The target is an archaeal transcriptional regulator of the ArsR family, and the sequence used here may represent a single domain of it.

Target sequence: MDGEELVQLLTDEYGAKILVATYRSPKSALELSQKLGIPIAACYRRIHALENVGLLECVGVERGLKGKKIKLYKSKIKQVMIYFERGNMRVKLVYENGEIKNIVYPRGQANV

Starting design, a 78-residue minibinder: EPEEEERRERRRRRYKRIFALFARLFSLWARILAGDNEEKKRRILRMTEFARRAMENGDADAPFVFNFDGNRITFYPR

The predicted pose of the binder on its target:
Amino acid sequence: MDGEELVQLLTDEYGAKILVATYRSPKSALELSQKLGIPIAACYRRIHALENVGLLECVGVERGLKGKKIKLYKSKIKQVMIYFERGNMRVKLVYENGEIKNIVYPRGQANV
Amino acid sequence: EPEEEERRERRRRRYKRIFALFARLFSLWARILAGDNEEKKRRILRMTEFARRAMENGDADAPFVFNFDGNRITFYPR
């Protein structure tokens, strides 16, 4: 997982809103766009970016108008914990399946 | 000693940059999670100001932890 991409998404207002909105229940891109006031194209871009880093996943489909399949997305994240200690930042991701990932930011500071 | 002082200043600037990023993350997520609850917004704002002032006064050597747990947020300034 790219720590810079992860931090960029977590500091992105649209990305953060999508993650919060999909925490309890899955939602479609259109529903997210309408409820969050996010332009639909920007909403798709964040959904794809969040999927790419493993924070969001497609968990099902529903039938839309004229029987078209509409993907539903849900956050994979149970908790995000952010630590700041002596100039270092560490992001701890706790996944719904119990998996835990720790990402130190910025990555190159380890040699200090 | 002059090069050591320059290295200390670079580390101090890096520390401030990373803390600013941390504070931005906290403020964004706190605002989103507080929604329209004005009392919760004011509490979160006060906690954010406390942490920022602690860093400015050199008290930021203690670990800061905040936790996003669904629609809840907690802040552990230590």

The site combines a helical surface on the target, from Val7 to Val20, with a strand running from Lys78 to Glu85 and the turn beyond it. In the starting design, the binder's first helix lies across both regions, while its first strand pairs with the target's strand through backbone hydrogen bonds. All structures and binding effects described here are computed, and none is measured.

## Mutant 1: L25E and A60V

Under L25E and A60V, predicted binding is far worse, and the starting design remains the current lead. The binder's Leu25 sits in the first helix, against target Leu10, Thr11, Ile82 and Met89, whereas its loop residue Ala60 only grazes target Phe84. The mutant yields no reliable complex. Burying a carboxylate in that largely nonpolar patch is the likelier cause, although neither replacement is tested alone.

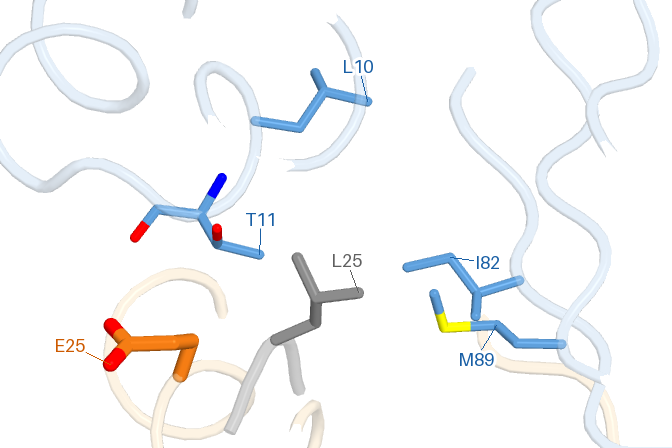
L25E near target Leu10, Thr11, Ile82 and Met89, with the old side chain gray, the new one orange and target residues blue. Each close-up shows one of several predicted models, with close polar atoms joined by dashes; a bond that most other predictions lack is treated as absent in the text.

## Mutant 2: I18V and F64L

The pair I18V and F64L gives a binder predicted to be about as tight as the current lead, and is not kept. In the first helix, Val18 retains isoleucine's contacts with target Phe84, Asn88 and Pro106 and adds Gly87 and Met89. On the binder's strand, Leu64 preserves both the backbone bond and the side-chain contact with target Phe84. Smaller hydrophobic residues appear sufficient at both positions.

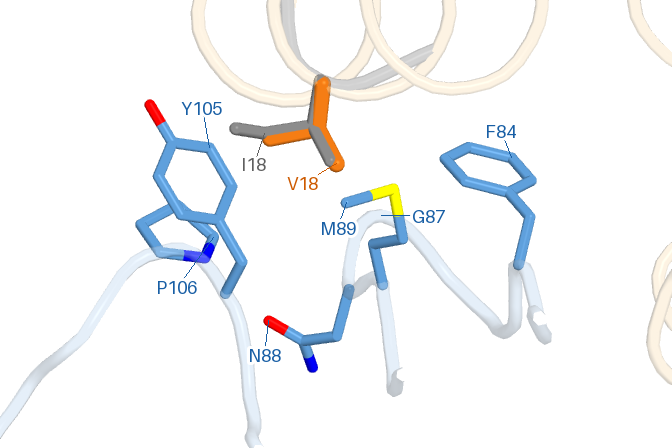
I18V beside target Phe84, Gly87, Asn88, Met89 and Pro106.

## Mutant 3: I18N and D69E

Computed against the current lead, I18N with D69E is flat for binding, so the lead stands. The binder's Asn18 trades its hydrophobic contacts for a hydrogen bond to the backbone of target Gly87, and its Met55 reaches target Phe84, which may compensate. In the binder's loop, Glu69 touches target Gln79 just as aspartate does.

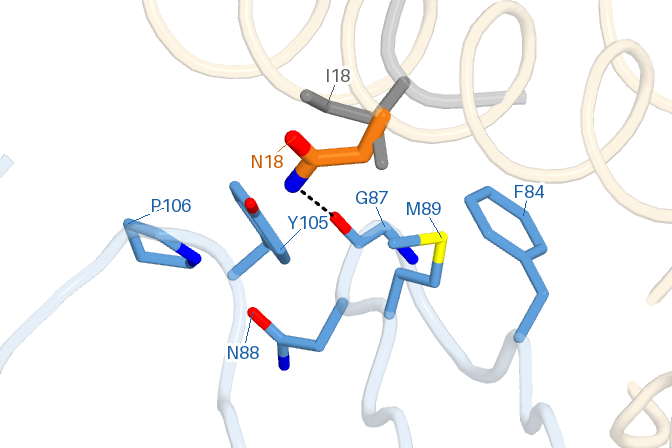
I18N among target Phe84, Gly87, Asn88 and Pro106.

## Mutant 4: R14P and G70E

Introduced together, R14P and G70E are a predicted setback for binding and are dropped. The binder's Arg14 hydrogen-bonds to the backbone of target Gly87 and contacts Gln109; proline loses the bond and may also strain the first helix. Loop position 70 stays peripheral as either glycine or glutamate. The strand pairing also slips, with binder Phe64 replacing Phe66 as the partner of target Ile82.

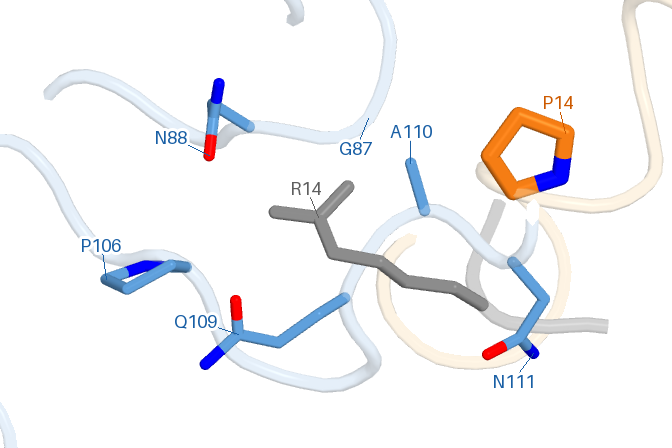
R14P near target Gly87, Asn88, Pro106 and Gln109.

## Mutant 5: L45E and P63L

The L45E, P63L mutant is predicted to bind better and becomes the current lead. Position 45, in the binder's second helix, has no persistent target contact before or after. On the binder's strand, Pro63 only brushes target Phe84 and Glu85, whereas Leu63 rests against Met81 and Tyr83. The pairing shifts so that binder Phe64 bonds to target Ile82, and binder Trp29 reaches target Val80.

Leucine plausibly suits a strand better than proline and adds hydrophobic surface, but its effect is not isolated. Mutant 4 shows a similar shift, so the new pairing alone does not ensure a gain.

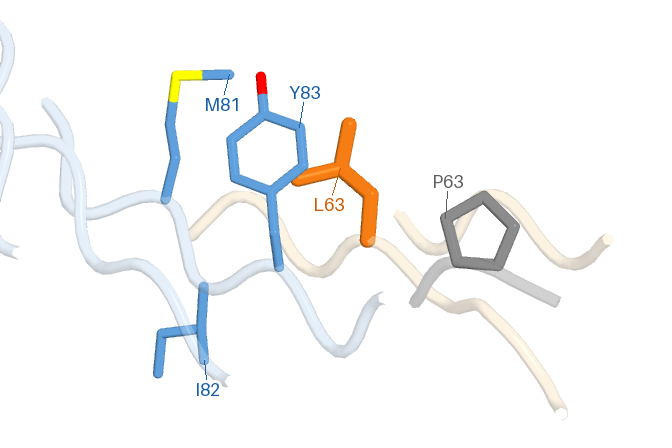
P63L beside target Met81, Ile82 and Tyr83, with the old binder laid onto the new pose.

## Mutant 6: W29I and V65H

The binding prediction for W29I with V65H is a large loss, and both are discarded. From the first helix, the binder's Trp29 hydrogen-bonds to the backbone of target Leu10 and contacts Leu10, Ala16, Leu19, Val20 and Val80. Its strand residue Val65 touches target Gln79 and Met81. No dependable pose emerges for the mutant. Isoleucine lacks the reach and hydrogen-bond donor of tryptophan, though the more polar histidine may share the blame.

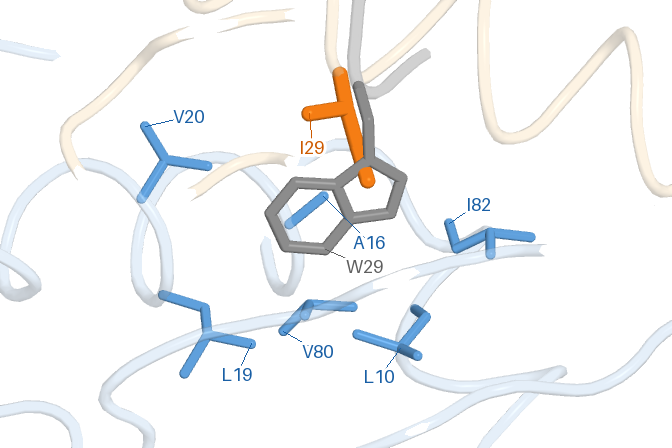
W29I among target Leu10, Ala16, Leu19, Val20 and Val80.

## Mutant 7: L63I and D69E

Under L63I and D69E, modelled binding is essentially unaffected, and the current lead is retained. The binder's Ile63 keeps target Tyr83 but releases Met81. Its Asp69, now beside target Tyr23, forms a salt bridge with Arg24; the longer Glu69 exchanges this for a hydrogen bond to Tyr23. Either polar arrangement appears acceptable.

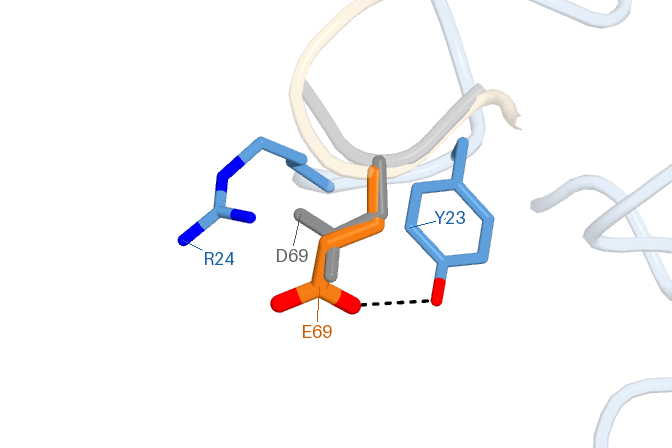
D69E next to target Tyr23 and Arg24.

## Mutant 8: L25F and I32M

The pair L25F and I32M gives a predicted looser binder than the current lead and is set aside. The binder's Phe25 gains target Val80 but loses Met89, while Met32, further along the helix, keeps target Ala16, Lys17 and Val20. Nearby, binder Trp29 loses target Val80, Leu33 loses target Val20, and Arg31 loses its salt bridge to target Glu13. The bulkier ring may unseat this end of the helix.

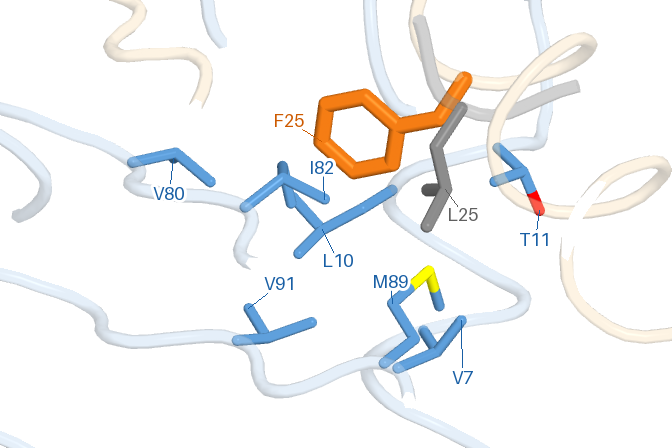
L25F surrounded by target Leu10, Thr11, Val80, Ile82 and Met89.

## Mutant 9: A60D and L63M

Computed against the current lead, A60D with L63M leaves binding about level, and neither is adopted. The binder's Asp60 makes firmer contact with target Arg86 than alanine does, but neighboring Asp61 loses its hydrogen bond to that residue's backbone. Binder Met63, like isoleucine, holds target Tyr83 without Met81, suggesting that several hydrophobic shapes fit here.

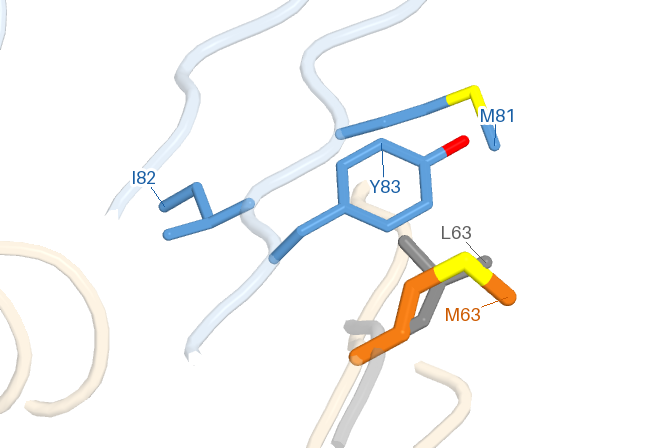
L63M alongside target Met81, Ile82 and Tyr83.

## Mutant 10: F26K and I32Y

Introduced into the current lead, F26K and I32Y are a major predicted setback and are rejected. The binder's Phe26 has no stable target contact, while its Ile32 meets target Ala16, Lys17 and Val20. The mutant cannot be placed with confidence. Tyrosine may be too large for this helical surface, or lysine may disturb the binder's own packing; the contacts cannot distinguish these explanations.

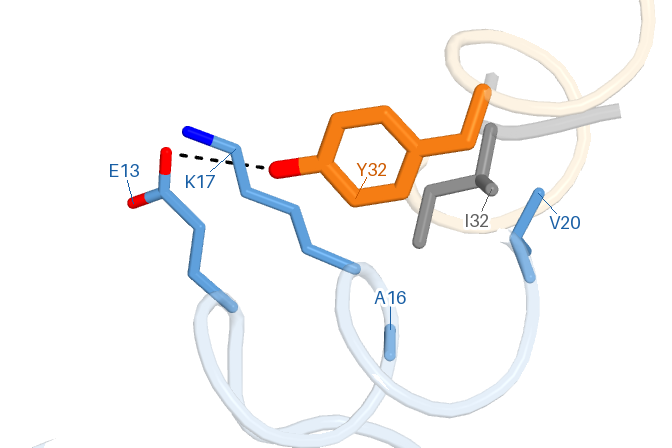
I32Y near target Glu13, Ala16, Lys17 and Val20.

## Mutant 11: F64K and D69W

The F64K, D69W mutant is expected to bind worse and is not carried forward. The pose shifts and both positions disengage: binder residue 64 loses its backbone bond to target Ile82, and residue 69 loses target Tyr23 and the Arg24 salt bridge. Binder Thr74 and Phe75 contact the target's strand instead. A charge on the pairing strand and a bulky ring in place of an acid could each disfavor the original pose.

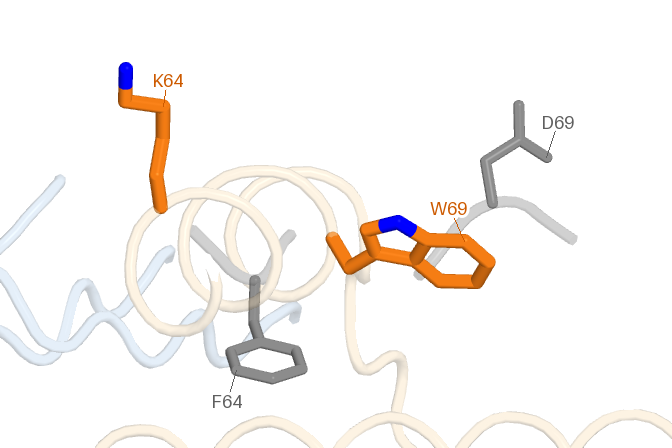
F64K and D69W, with the old binder laid onto the new pose and no target residue close enough to draw.

## Mutant 12: R24K and L28H

The predicted result for R24K with L28H is a loss of binding, leaving the current lead in place. In the binder's first helix, Lys24 still touches target Thr11 but lacks arginine's hydrogen bond to it. His28 keeps target Thr11 and Glu13 but gives up leucine's contact with Ala16. Both changes may loosen the fit against the target's helical surface.

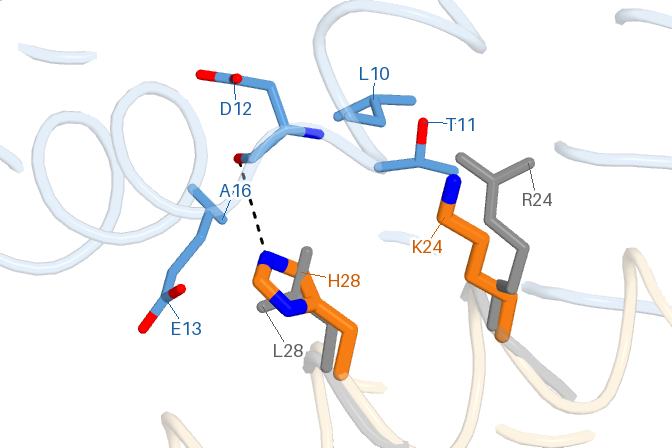
L28H and R24K facing target Thr11, Asp12, Glu13 and Ala16.

## Mutant 13: I32V and F68L

Under I32V and F68L, predicted binding is about the same, and the lead is unchanged. The binder's Val32 preserves isoleucine's contacts. Its loop residue Phe68 nestles among target Leu19, Val20, Tyr23, Ile77, Lys78 and Val80; leucine gives up Ile77 and Val80 but keeps the rest, including a backbone bond to Lys78. An aromatic ring seems unnecessary here.

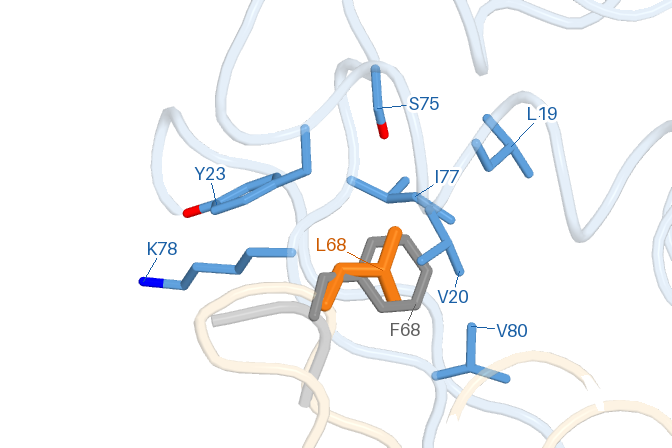
F68L among target Leu19, Val20, Tyr23, Ile77, Lys78 and Val80.

## Mutant 14: L25Q and F68Y

The pair L25Q and F68Y is modelled as a looser binder than the current lead and is not retained. The binder's Gln25 loses target Leu10 and Met89. Its Tyr68 keeps only target Tyr23 and Val80, and its backbone bond moves from Lys78 to Val80. Each replacement brings a polar group into a mostly hydrophobic setting, so either could account for the loss.

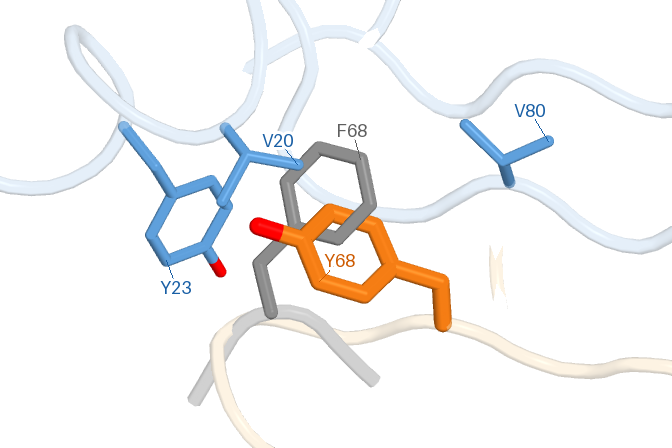
F68Y near target Val20, Tyr23 and Val80, with the old binder laid onto the new pose.

## Mutant 15: R14T and F66I

Computed against the current lead, R14T with F66I is strongly positive for binding, and this mutant becomes the new lead. The binder's Thr14 forfeits arginine's hydrogen bonds to target Gly87 and Asn88. On the strand, Ile66 keeps its backbone bond and contact with target Val80 but releases Ile82, which binder Phe64 now contacts. Binder Phe50 gains target Phe84, and Asp69 gains a backbone hydrogen bond to target Arg24, while Trp29 loses target Leu19 and Val20.

A smaller, β-branched residue may let the strand settle more closely. However, the contacts do not readily explain so large a gain, and neither replacement can be credited alone.

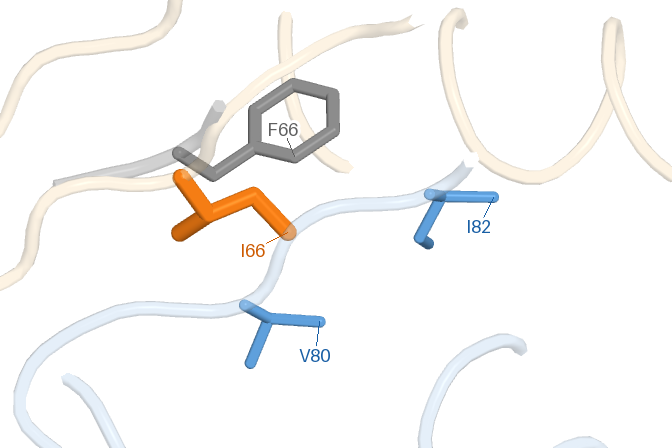
F66I beside target Val80 and Ile82.

## Mutant 16: I18L and L25R

Introduced together, I18L and L25R are a severe setback for predicted binding, and the current lead stays. The binder's Leu18 is left skimming target Phe84. Arg25 hydrogen-bonds to the backbone of target Thr11 but abandons Leu10, Ile82 and Met89, and binder Leu21 loses target Val7, Met89 and Tyr105. Since position 18 tolerates valine and asparagine in earlier mutants, the charge at position 25 is the stronger suspect.

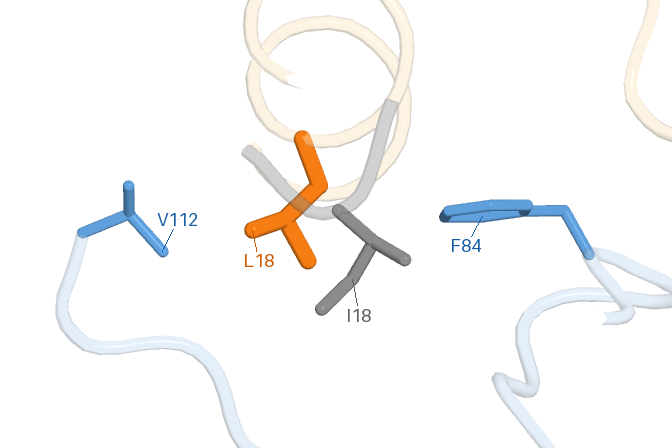
I18L near target Phe84 and Val112, with the old binder laid onto the new pose.

## Mutant 17: F22L and R31K

The F22L, R31K mutant is predicted to bind worse and is not adopted. The binder's Phe22 reaches from the first helix across target Ile82, Tyr83 and Phe84, whereas leucine meets only Phe84. Binder Ile18 also loses target Asn88 and Met89. Because Lys31 preserves the salt bridge to target Glu13, the smaller side chain at position 22 is the more plausible cause.

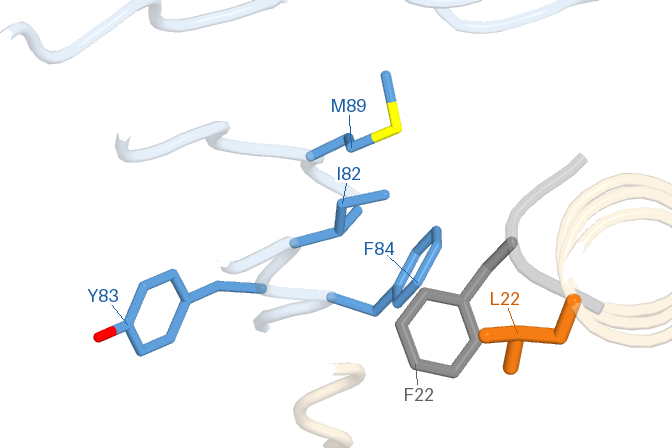
F22L against target Ile82, Tyr83, Phe84 and Met89.

## What the target wants from a binder

The best design overall is mutant 15, which carries R14T, L45E, P63L and F66I and is predicted, with a confidently modelled interface, to bind far better than the start.

Final sequence: EPEEEERRERRRRTYKRIFALFARLFSLWARILAGDNEEKKRRIERMTEFARRAMENGDADALFVINFDGNRITFYPR

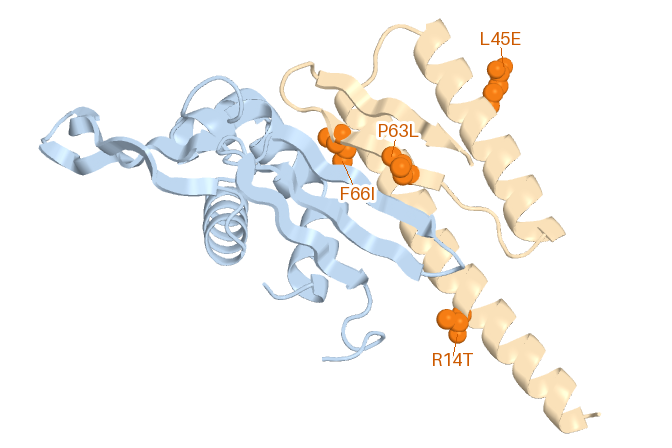
The final complex, with the target pale blue, the binder pale orange and side chains that differ from the start as orange spheres.

The predictions favor a hydrophobic helix face covering target Leu10, Ile82, Phe84 and Met89. On the binder, this means leucine at 25, phenylalanine at 22 and tryptophan at 29, which also hydrogen-bonds to the target backbone. Binder Ile18, Leu21 and Leu28 extend that face, and Arg31 pairs with target Glu13. Position 18 accepts valine or asparagine, and position 32 accepts valine.

They also favor a strand whose residues 62, 64, 66 and 68 form backbone bonds with target Phe84, Ile82, Val80 and Lys78, respectively. Suitable binder side chains are leucine, isoleucine or methionine at 63, a hydrophobic residue at 64, isoleucine at 66, phenylalanine or leucine at 68, and an acid at 69 near target Tyr23 and Arg24.

The clearest things to avoid are charged, polar or bulkier residues at binder position 25, where every mutant tried has weaker predicted binding. Smaller residues at 22 or 29, lysine at 64 and tyrosine at 32 or 68 also appear unfavorable. Because every replacement is tested alongside another, these preferences remain inferences.